# Nanobody changes against a DUF3846 domain-containing protein

The target was a DUF3846 domain-containing protein from Streptomycetaceae.

Target sequence: MTITPSALLITPEADVVPVDLPVGSGDRLTVMYAVIRCRSVDVVALTDRLDMWLDDEGLYTQPVNLVATALARRFGRTYQAYHGPVLLTGGADEEGETVPLSKDKVLALLASLMDL

Starting nanobody, numbered sequentially along the chain: QVQLQESGGGLVQAGGSLRLSCAASGRSLSNYKVGWFRQAPGKEREFVAAILVRIGTTKYVDSVKGRFTISRDNSKNTVYLEMNSLKPEDTAVYYCGATISGRLSRFSVGDVDYWGQGTQVTVSS

Co-folded model of the target and the binder:
Amino acid sequence: MTITPSALLITPEADVVPVDLPVGSGDRLTVMYAVIRCRSVDVVALTDRLDMWLDDEGLYTQPVNLVATALARRFGRTYQAYHGPVLLTGGADEEGETVPLSKDKVLALLASLMDL
Amino acid sequence: QVQLQESGGGLVQAGGSLRLSCAASGRSLSNYKVGWFRQAPGKEREFVAAILVRIGTTKYVDSVKGRFTISRDNSKNTVYLEMNSLKPEDTAVYYCGATISGRLSRFSVGDVDYWGQGTQVTVSS
């Protein structure tokens, strides 16, 4: 089995960290909670193929994530700031399961982040 | 575009139960938070419950905790509100609303991108 990065974590310190999400939905959530460091996640769809996961209560408890906020503005999300660690994934498949980022999508996201 | 249609409202005795449905067409609700809101005569529309459809995370206003349950059925592209132990003060028009970018923990009327038409719930004593 070939393992490739399936997600990108953007920290409030502006680090960009590849994350491998497991196949099972429960195990994926456990990893999301761990890397976002939260007890409840929320998701903001940037496109139908790109999701941004974050701490559900982070706007009350976490610092602004300037890199994630700037990235979201490029996708038209211009009226709010995003807080805490943010995990980028693909969108939902027909069953509602998170799709991993493709290699091309990872490269495009890295280029967009460099251009901020 | 998503279109939302509520159903399941009606007249019920206090202590009774109802199940509201919010059926969506146009797009899958998987990328949305969906909430139930209610508006009693002469009052502002208020938050009742919300669900992050993708993973099932829920939030409730304190006054309905333990009595109401929000849920989803992704195969039917539908969100439900099961209302138990109904009280006369639950009487209102109930609306479902969906948001792309509103936040689950602070889901308010102003965050809703798409509204349903509403369904009347009347609880008699």

Every structure and outcome described here came from computation, and none was measured.

## Round 1: G102→N and R103→H

Changing two neighbours in the nanobody's CDR3, G102→N and R103→H, brought a large predicted loss. R103 had sat against an acidic patch of the target, forming a salt bridge with D42 and hydrogen bonds to the backbone of D55 and D56, while G102 had no steady partner. The variant could not be placed reliably. A shorter, mostly neutral histidine may have filled the site poorly, or the loop may have missed glycine's flexibility. The starting nanobody remained the parent sequence.

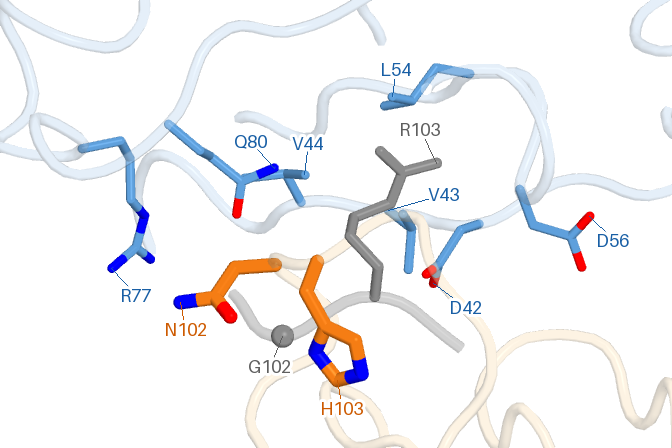
R103→H and G102→N, with old side chains in gray, new ones in orange, and target residues including D42, D56 and Q80 in blue. In every panel, a dashed line is a polar contact in that particular model; the text counts only contacts that most of the models share.

## Round 2: R54→L and R103→N

R54→L in CDR2, together with R103→N in CDR3, gave a large predicted loss and was dropped. The binder's R54 had paired with target D51, lain against W53, A92 and G96, and hydrogen-bonded to T98. Leucine offered neither charge nor a side-chain donor, and asparagine could not replace the salt bridge to target D42. No dependable binding mode emerged, perhaps because two anchors went at once.

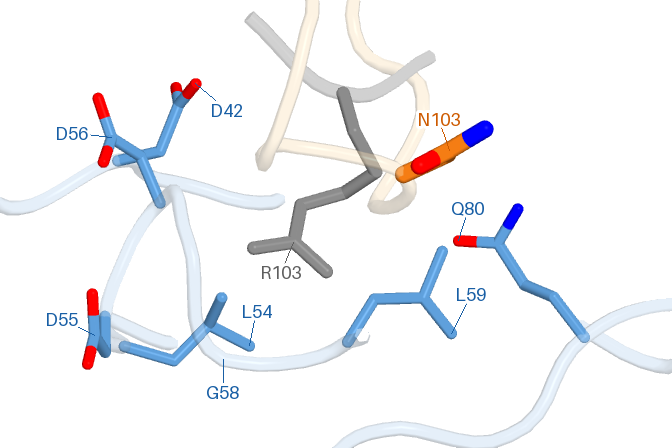
R103→N beside target residues including D42, D55 and D56.

## Round 3: T57→N and R103→I

T57→N in CDR2 and R103→I in CDR3 produced a predicted gain, and both entered the parent sequence. T57 had only grazed target S40 and V41, whereas N57 hydrogen-bonded to the V41 backbone. I103 gave up arginine's polar bonds and settled against target D42, L54, D56 and Y82. Elsewhere, binder S101 gained a backbone hydrogen bond to target Y82, binder K59 lost its salt bridges to target D56 and E57, and binder L104 came away from D56.

Despite the surrounding acids, the target's L54 and Y82 offered a surface that plausibly suited a compact hydrophobic side chain. This round could not divide the credit between the two changes, however.

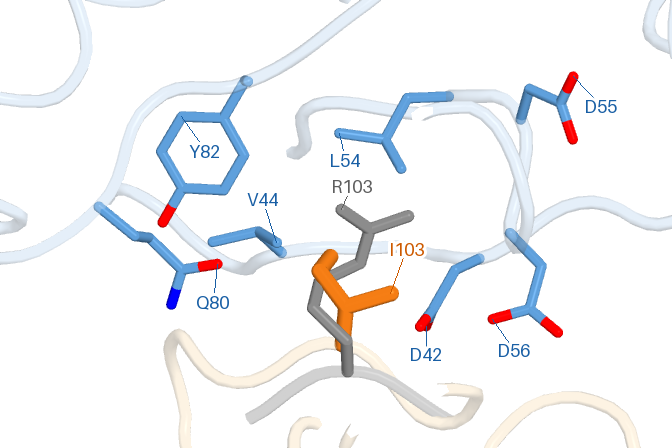
R103→I among target residues including D42, L54, D56 and Y82.

## Round 4: K33→Y

The single CDR1 change K33→Y caused a large predicted loss and was rejected. Lysine had held a strand of the target through a salt bridge to D42 and a hydrogen bond to the V43 backbone. With tyrosine, the nanobody's position became uncertain. A bulky, neutral ring probably could not stand in for an ammonium group that served both partners.

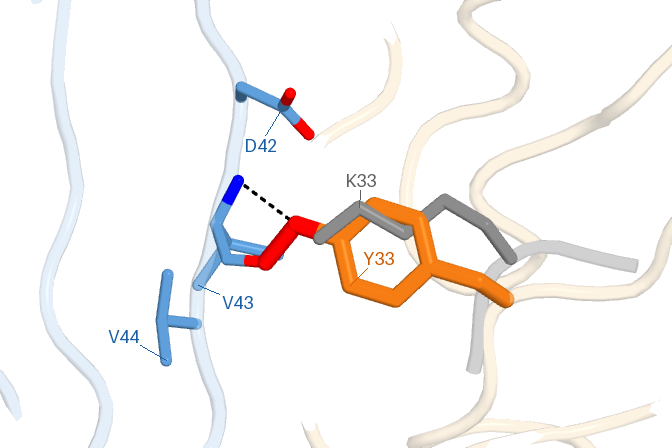
K33→Y next to target D42, V43 and V44.

## Round 5: L52→I and I55→L

Swapping isomers in CDR2, L52→I and I55→L, yielded a predicted gain, and the pair was carried forward. Binder position 52 rested on target D42 both before and after. At position 55, isoleucine had touched target L29 and W53, while leucine lay against V43 and W53. Moving the branch point away from the backbone may have improved the fit on this hydrophobic patch, although I52 could also have contributed. The gain came even though binder N57 lost its hydrogen bond to target V41.

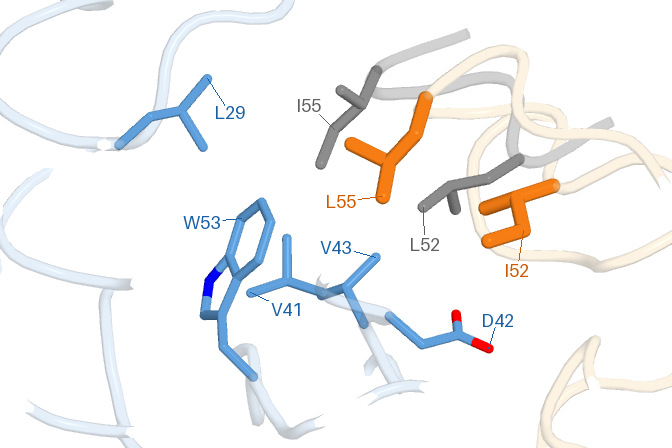
I55→L and L52→I with target L29, V41, D42, V43 and W53.

## Round 6: L55→V

Shortening the CDR2 side chain with L55→V led to a predicted loss, so leucine stayed. Valine still met target W53 but no longer reached V43. Binder N57 recovered its bond to the target's V41 backbone, but binder R27 lost its salt bridge to target D48, and binder S105 lost its packing and a backbone hydrogen bond with target D56. As a lone change, this suggested that leucine's reach helped seat the wider interface.

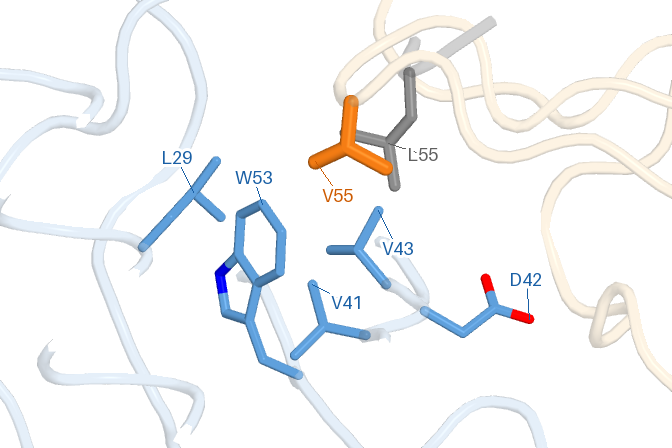
L55→V near target residues including V43 and W53.

## Round 7: N31→W and L55→H

N31→W in CDR1 with L55→H in CDR2 resulted in a large predicted loss, leaving the parent sequence as it was. N31 had rested against target A45, and L55 had spanned target V43 and W53. The variant had no trustworthy placement from which to read new contacts. Tryptophan may have been too large beside A45, or histidine too polar for leucine's patch.

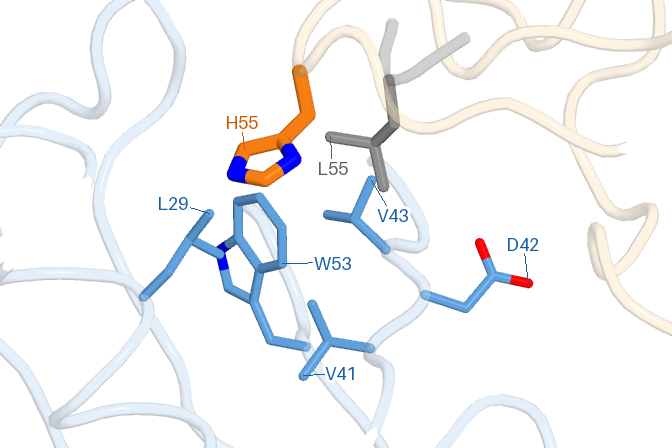
L55→H with target residues including L29, V43 and W53.

## Round 8: I100→P and G102→K

The CDR3 pair I100→P and G102→K was discarded after a large predicted loss. I100 had leaned on target R77, but proline merely brushed target A45. K102 skimmed target Y79 and Q80, much as glycine had skimmed V44 and Q80. Binder S105 lost packing and a backbone hydrogen bond with target D56, and binder R106 lost its bond to target Q80, although binder R54 gained one to target T98. These scattered effects hinted at a shifted loop, whether from proline's rigidity or lysine's bulk.

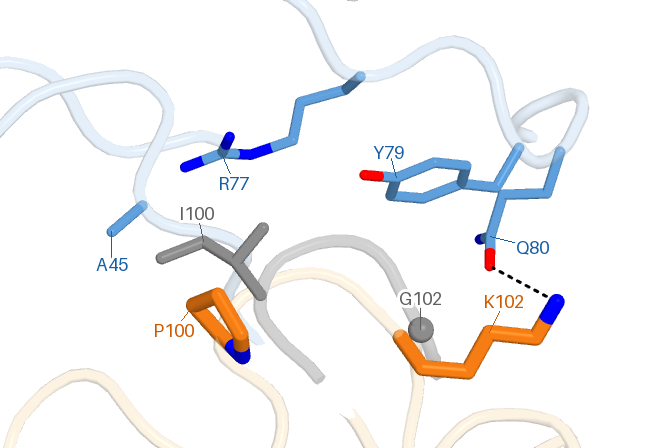
I100→P and G102→K alongside target A45, R77, Y79 and Q80.

## Round 9: I103→R and D111→F

Combining I103→R with D111→F, both in CDR3, gave a large predicted loss, and neither was kept. The changes removed isoleucine's packing against target D42, L54, D56 and Y82, along with the aspartate that had hydrogen-bonded to target Q80. Phenylalanine's side chain could make no such bond. The modelled complex was too uncertain to show whether arginine had found its old partners.

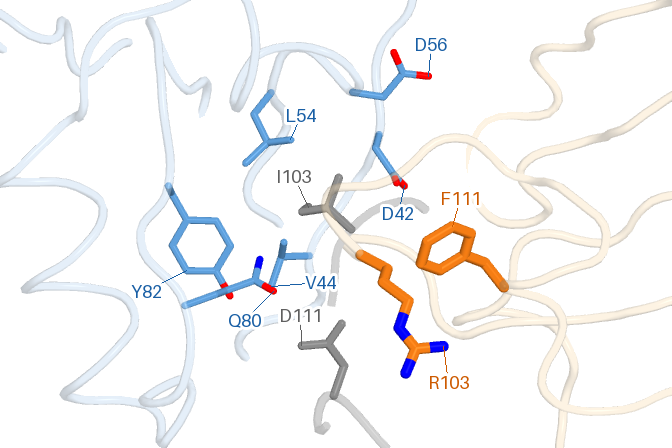
I103→R and D111→F with target residues including D42, L54, Q80 and Y82.

## Round 10: R27→H and I103→F

With R27→H in CDR1 and I103→F in CDR3 came a large predicted loss, and the parent sequence stood. R27 had formed a salt bridge with target D48, which histidine scarcely reached. F103 kept all of isoleucine's partners and added target V44. However, binder S101 lost its backbone hydrogen bond to target Y82, and binder S105 traded packing on target D56 for a hydrogen bond. The larger ring may have nudged the loop aside, or the missing salt bridge may have dominated.

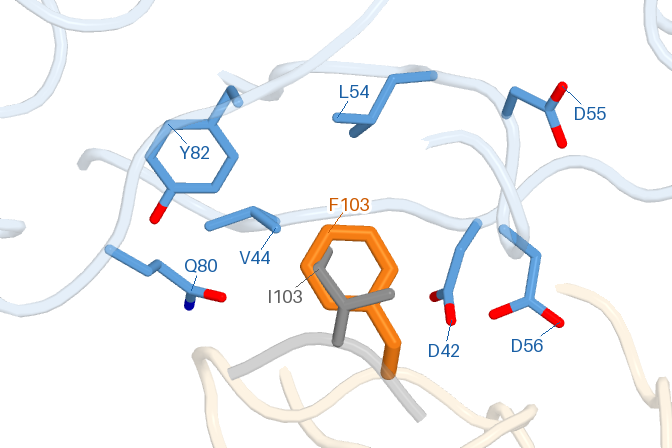
I103→F among target residues including D42, V44, L54 and Y82.

## Round 11: K33→Y and D113→M

K33→Y in CDR1, this time with D113→M in CDR3, registered a large predicted loss and was set aside. D113 had made no consistent contact with the target, whereas K33 had bonded to target D42 and V43. No convincing complex was obtained. Given round 4, losing the lysine was probably explanation enough, and methionine did not rescue it.

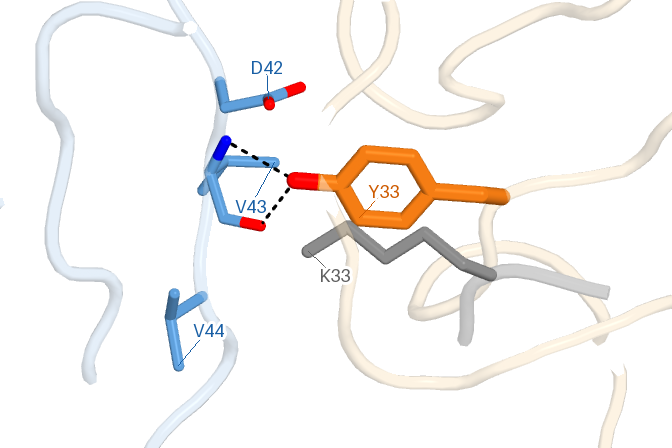
K33→Y shown with target D42, V43 and V44.

## Round 12: L55→F and I100→Y

Two aromatic changes, L55→F in CDR2 and I100→Y in CDR3, ended in a large predicted loss and were not retained. L55 had fitted against target V43 and W53, and I100 against target R77. The new side chains could not be located with any confidence. Either rigid ring may have been too bulky for a surface that had accepted an aliphatic residue.

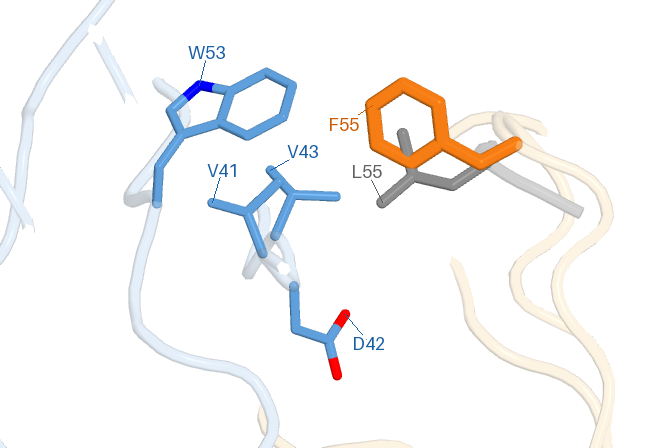
L55→F beside target V41, D42, V43 and W53.

## Round 13: N57→L and I103→L

N57→L in CDR2 and I103→L in CDR3 incurred a large predicted loss, so the parent sequence was unchanged. Binder position 57 stayed at the margin, with asparagine grazing target S40 and V41 and leucine only V41. The clearer difference was at 103, where leucine kept target D42 and L54 but lost D56 and Y82. Because the isomers share a size, this pointed to shape, though a cost from L57 could not be excluded.

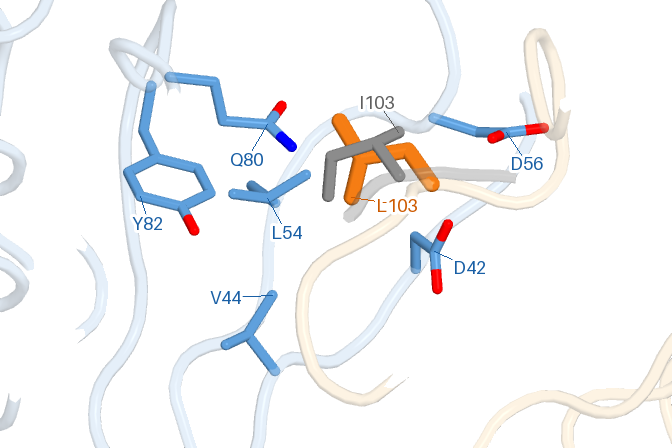
I103→L with target residues including D42, L54, D56 and Y82.

## Round 14: I103→V and D113→F

The outcome of I103→V and D113→F, both in CDR3, was a large predicted loss, and both were dropped. The variant found no well-defined position on the target. Valine, one carbon smaller, may have underfilled the site formed by target D42, L54, D56 and Y82. Although binder D113 had lacked a steady partner, replacing its charge with a hydrophobic ring could also have disturbed the loop.

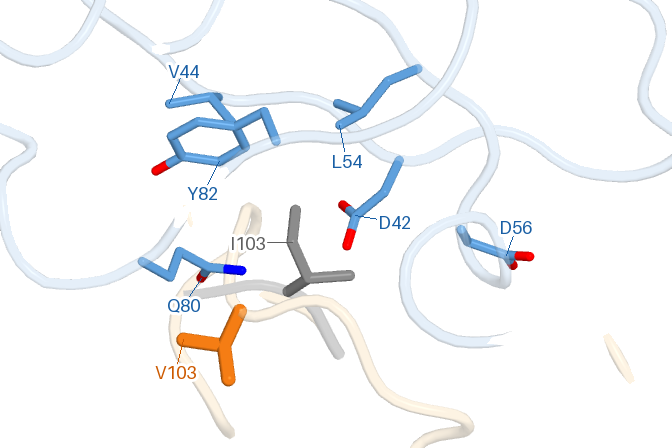
I103→V near target residues including D42, L54 and Y82.

## Round 15: G102→S

On its own, G102→S in CDR3 delivered a predicted gain and joined the parent sequence. Glycine had made only glancing contact with target V44 and Q80. Serine hydrogen-bonded to Q80, and the backbone of binder I103 gained a bond to the same residue. A small hydroxyl apparently secured this stretch of the loop without crowding it, outweighing the packing and backbone hydrogen bond that binder S105 lost with target D56.

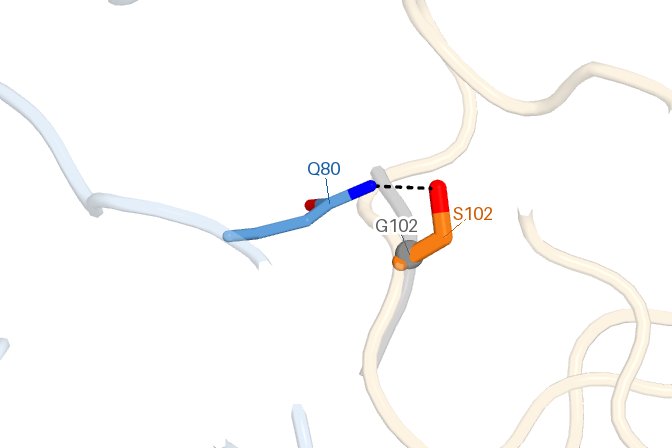
G102→S next to target Q80.

## Round 16: R54→F and S101→D

R54→F in CDR2 plus S101→D in CDR3 showed a large predicted loss and went no further. R54 had combined a salt bridge to target D51 with packing on V43 and A92. S101 had lain against target R77 and bonded through its backbone to Y82. Without a reliable model of the variant, the cause stayed open. Phenylalanine could not supply the salt bridge, and any attraction between the new aspartate and R77 evidently did not compensate.

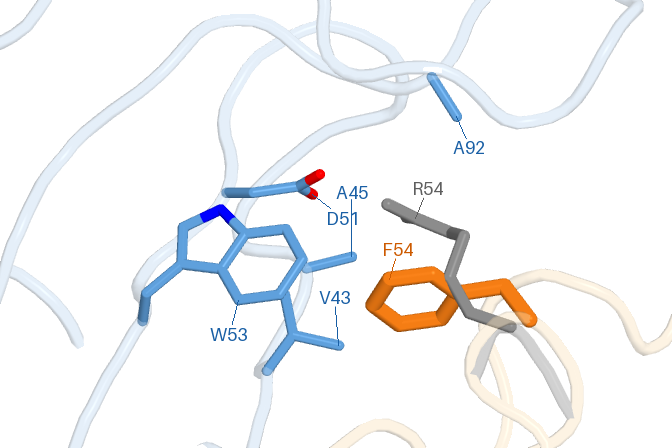
R54→F, with the variant overlaid on the earlier design's pose, near target V43, A45, D51, W53 and A92.

## Round 17: N57→R and R106→P

Making N57→R in CDR2 and R106→P in CDR3 brought a large predicted loss, and neither change was adopted. N57 had hovered near target S40 and V41, while R106 had stretched across target L59 and Q80. How the variant would sit was unresolved. Proline removed that long side chain and constrained the backbone, a plausible cause, but the added arginine may also have interfered.

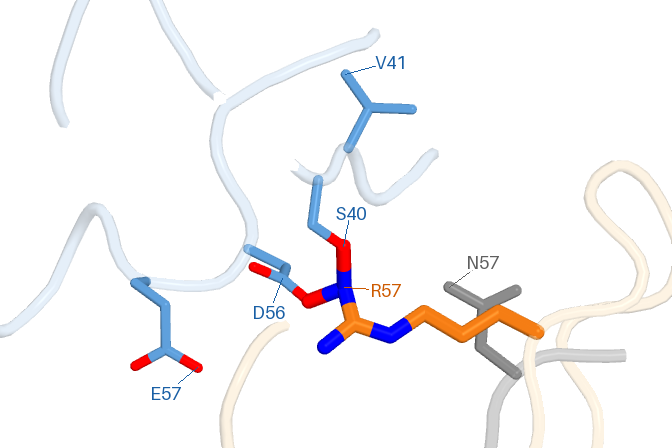
N57→R with target S40, V41, D56 and E57.

## Round 18: I103→R

The lone CDR3 reversion I103→R produced a large predicted loss, so isoleucine was retained. I103 had nestled against target D42, L54 and Y82, with its backbone bonded to Q80, and the arginine variant gave no credible arrangement. This isolated the value of isoleucine in this background. Arginine had made polar contacts in the starting nanobody, but the revised interface seemed to depend on compact packing here.

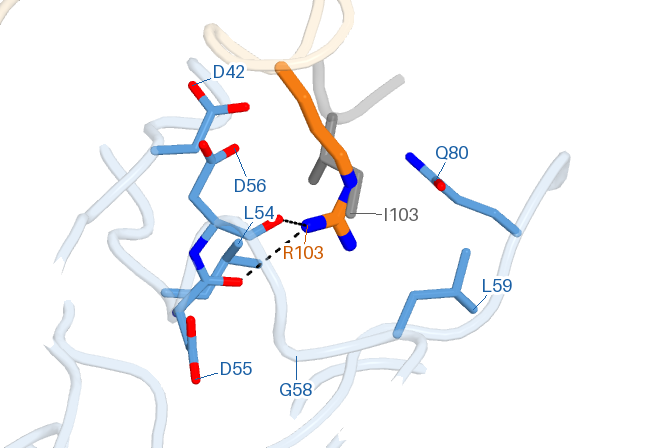
I103→R among target residues including D42, L54, D56 and Q80.

## The design with L52→I, I55→L, T57→N, G102→S and R103→I

The best design was the one from round 15, which showed a large predicted gain over the start and had a confidently modelled interface.

Final sequence: QVQLQESGGGLVQAGGSLRLSCAASGRSLSNYKVGWFRQAPGKEREFVAAIIVRLGNTKYVDSVKGRFTISRDNSKNTVYLEMNSLKPEDTAVYYCGATISSILSRFSVGDVDYWGQGTQVTVSS

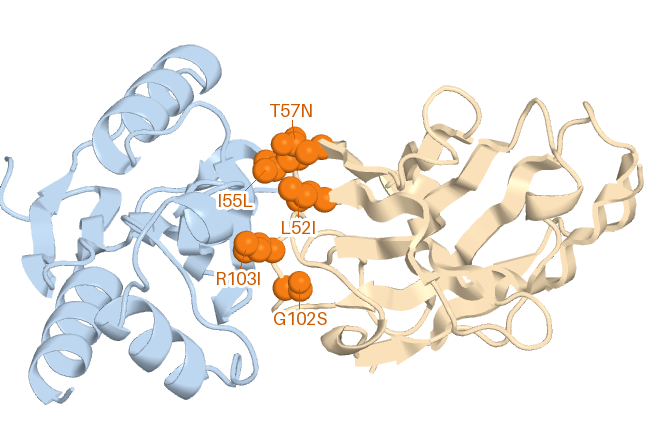
The whole final complex, with the target in pale blue, the binder in pale orange and the side chains that differ from the start as orange spheres.

## What the predictions favored

Against this target, the predictions favored aliphatic side chains of particular shapes at two binder positions. Isoleucine at 103 fitted against target D42, L54 and Y82, and leucine at 55 covered target D42, V43 and W53, with binder I52 also resting on D42. Arginine at 103 and valine at 55 each gave a predicted loss when introduced alone. Histidine or phenylalanine at either position, and asparagine, leucine or valine at 103, appeared only in losing pairs, so the case against them was less direct.

Around that packing, the favored designs kept positive side chains opposite the target's acids: binder K33 with D42, R54 with D51, and R27 with D48. The evidence was strongest for K33, the only one changed by itself. At binder position 102, a small hydrogen-bonding serine was preferred to glycine for engaging target Q80.

CDR3 also held the target through its backbone, with binder S101, I103, L104 and S105 bonding to target Y82, Q80, D42 and Y60, respectively. The predictions therefore argued for preserving that loop's shape and keeping the salt bridges. They also argued for caution with prolines and added aromatic rings, since every variant that introduced one showed a predicted loss, though usually in company with another change.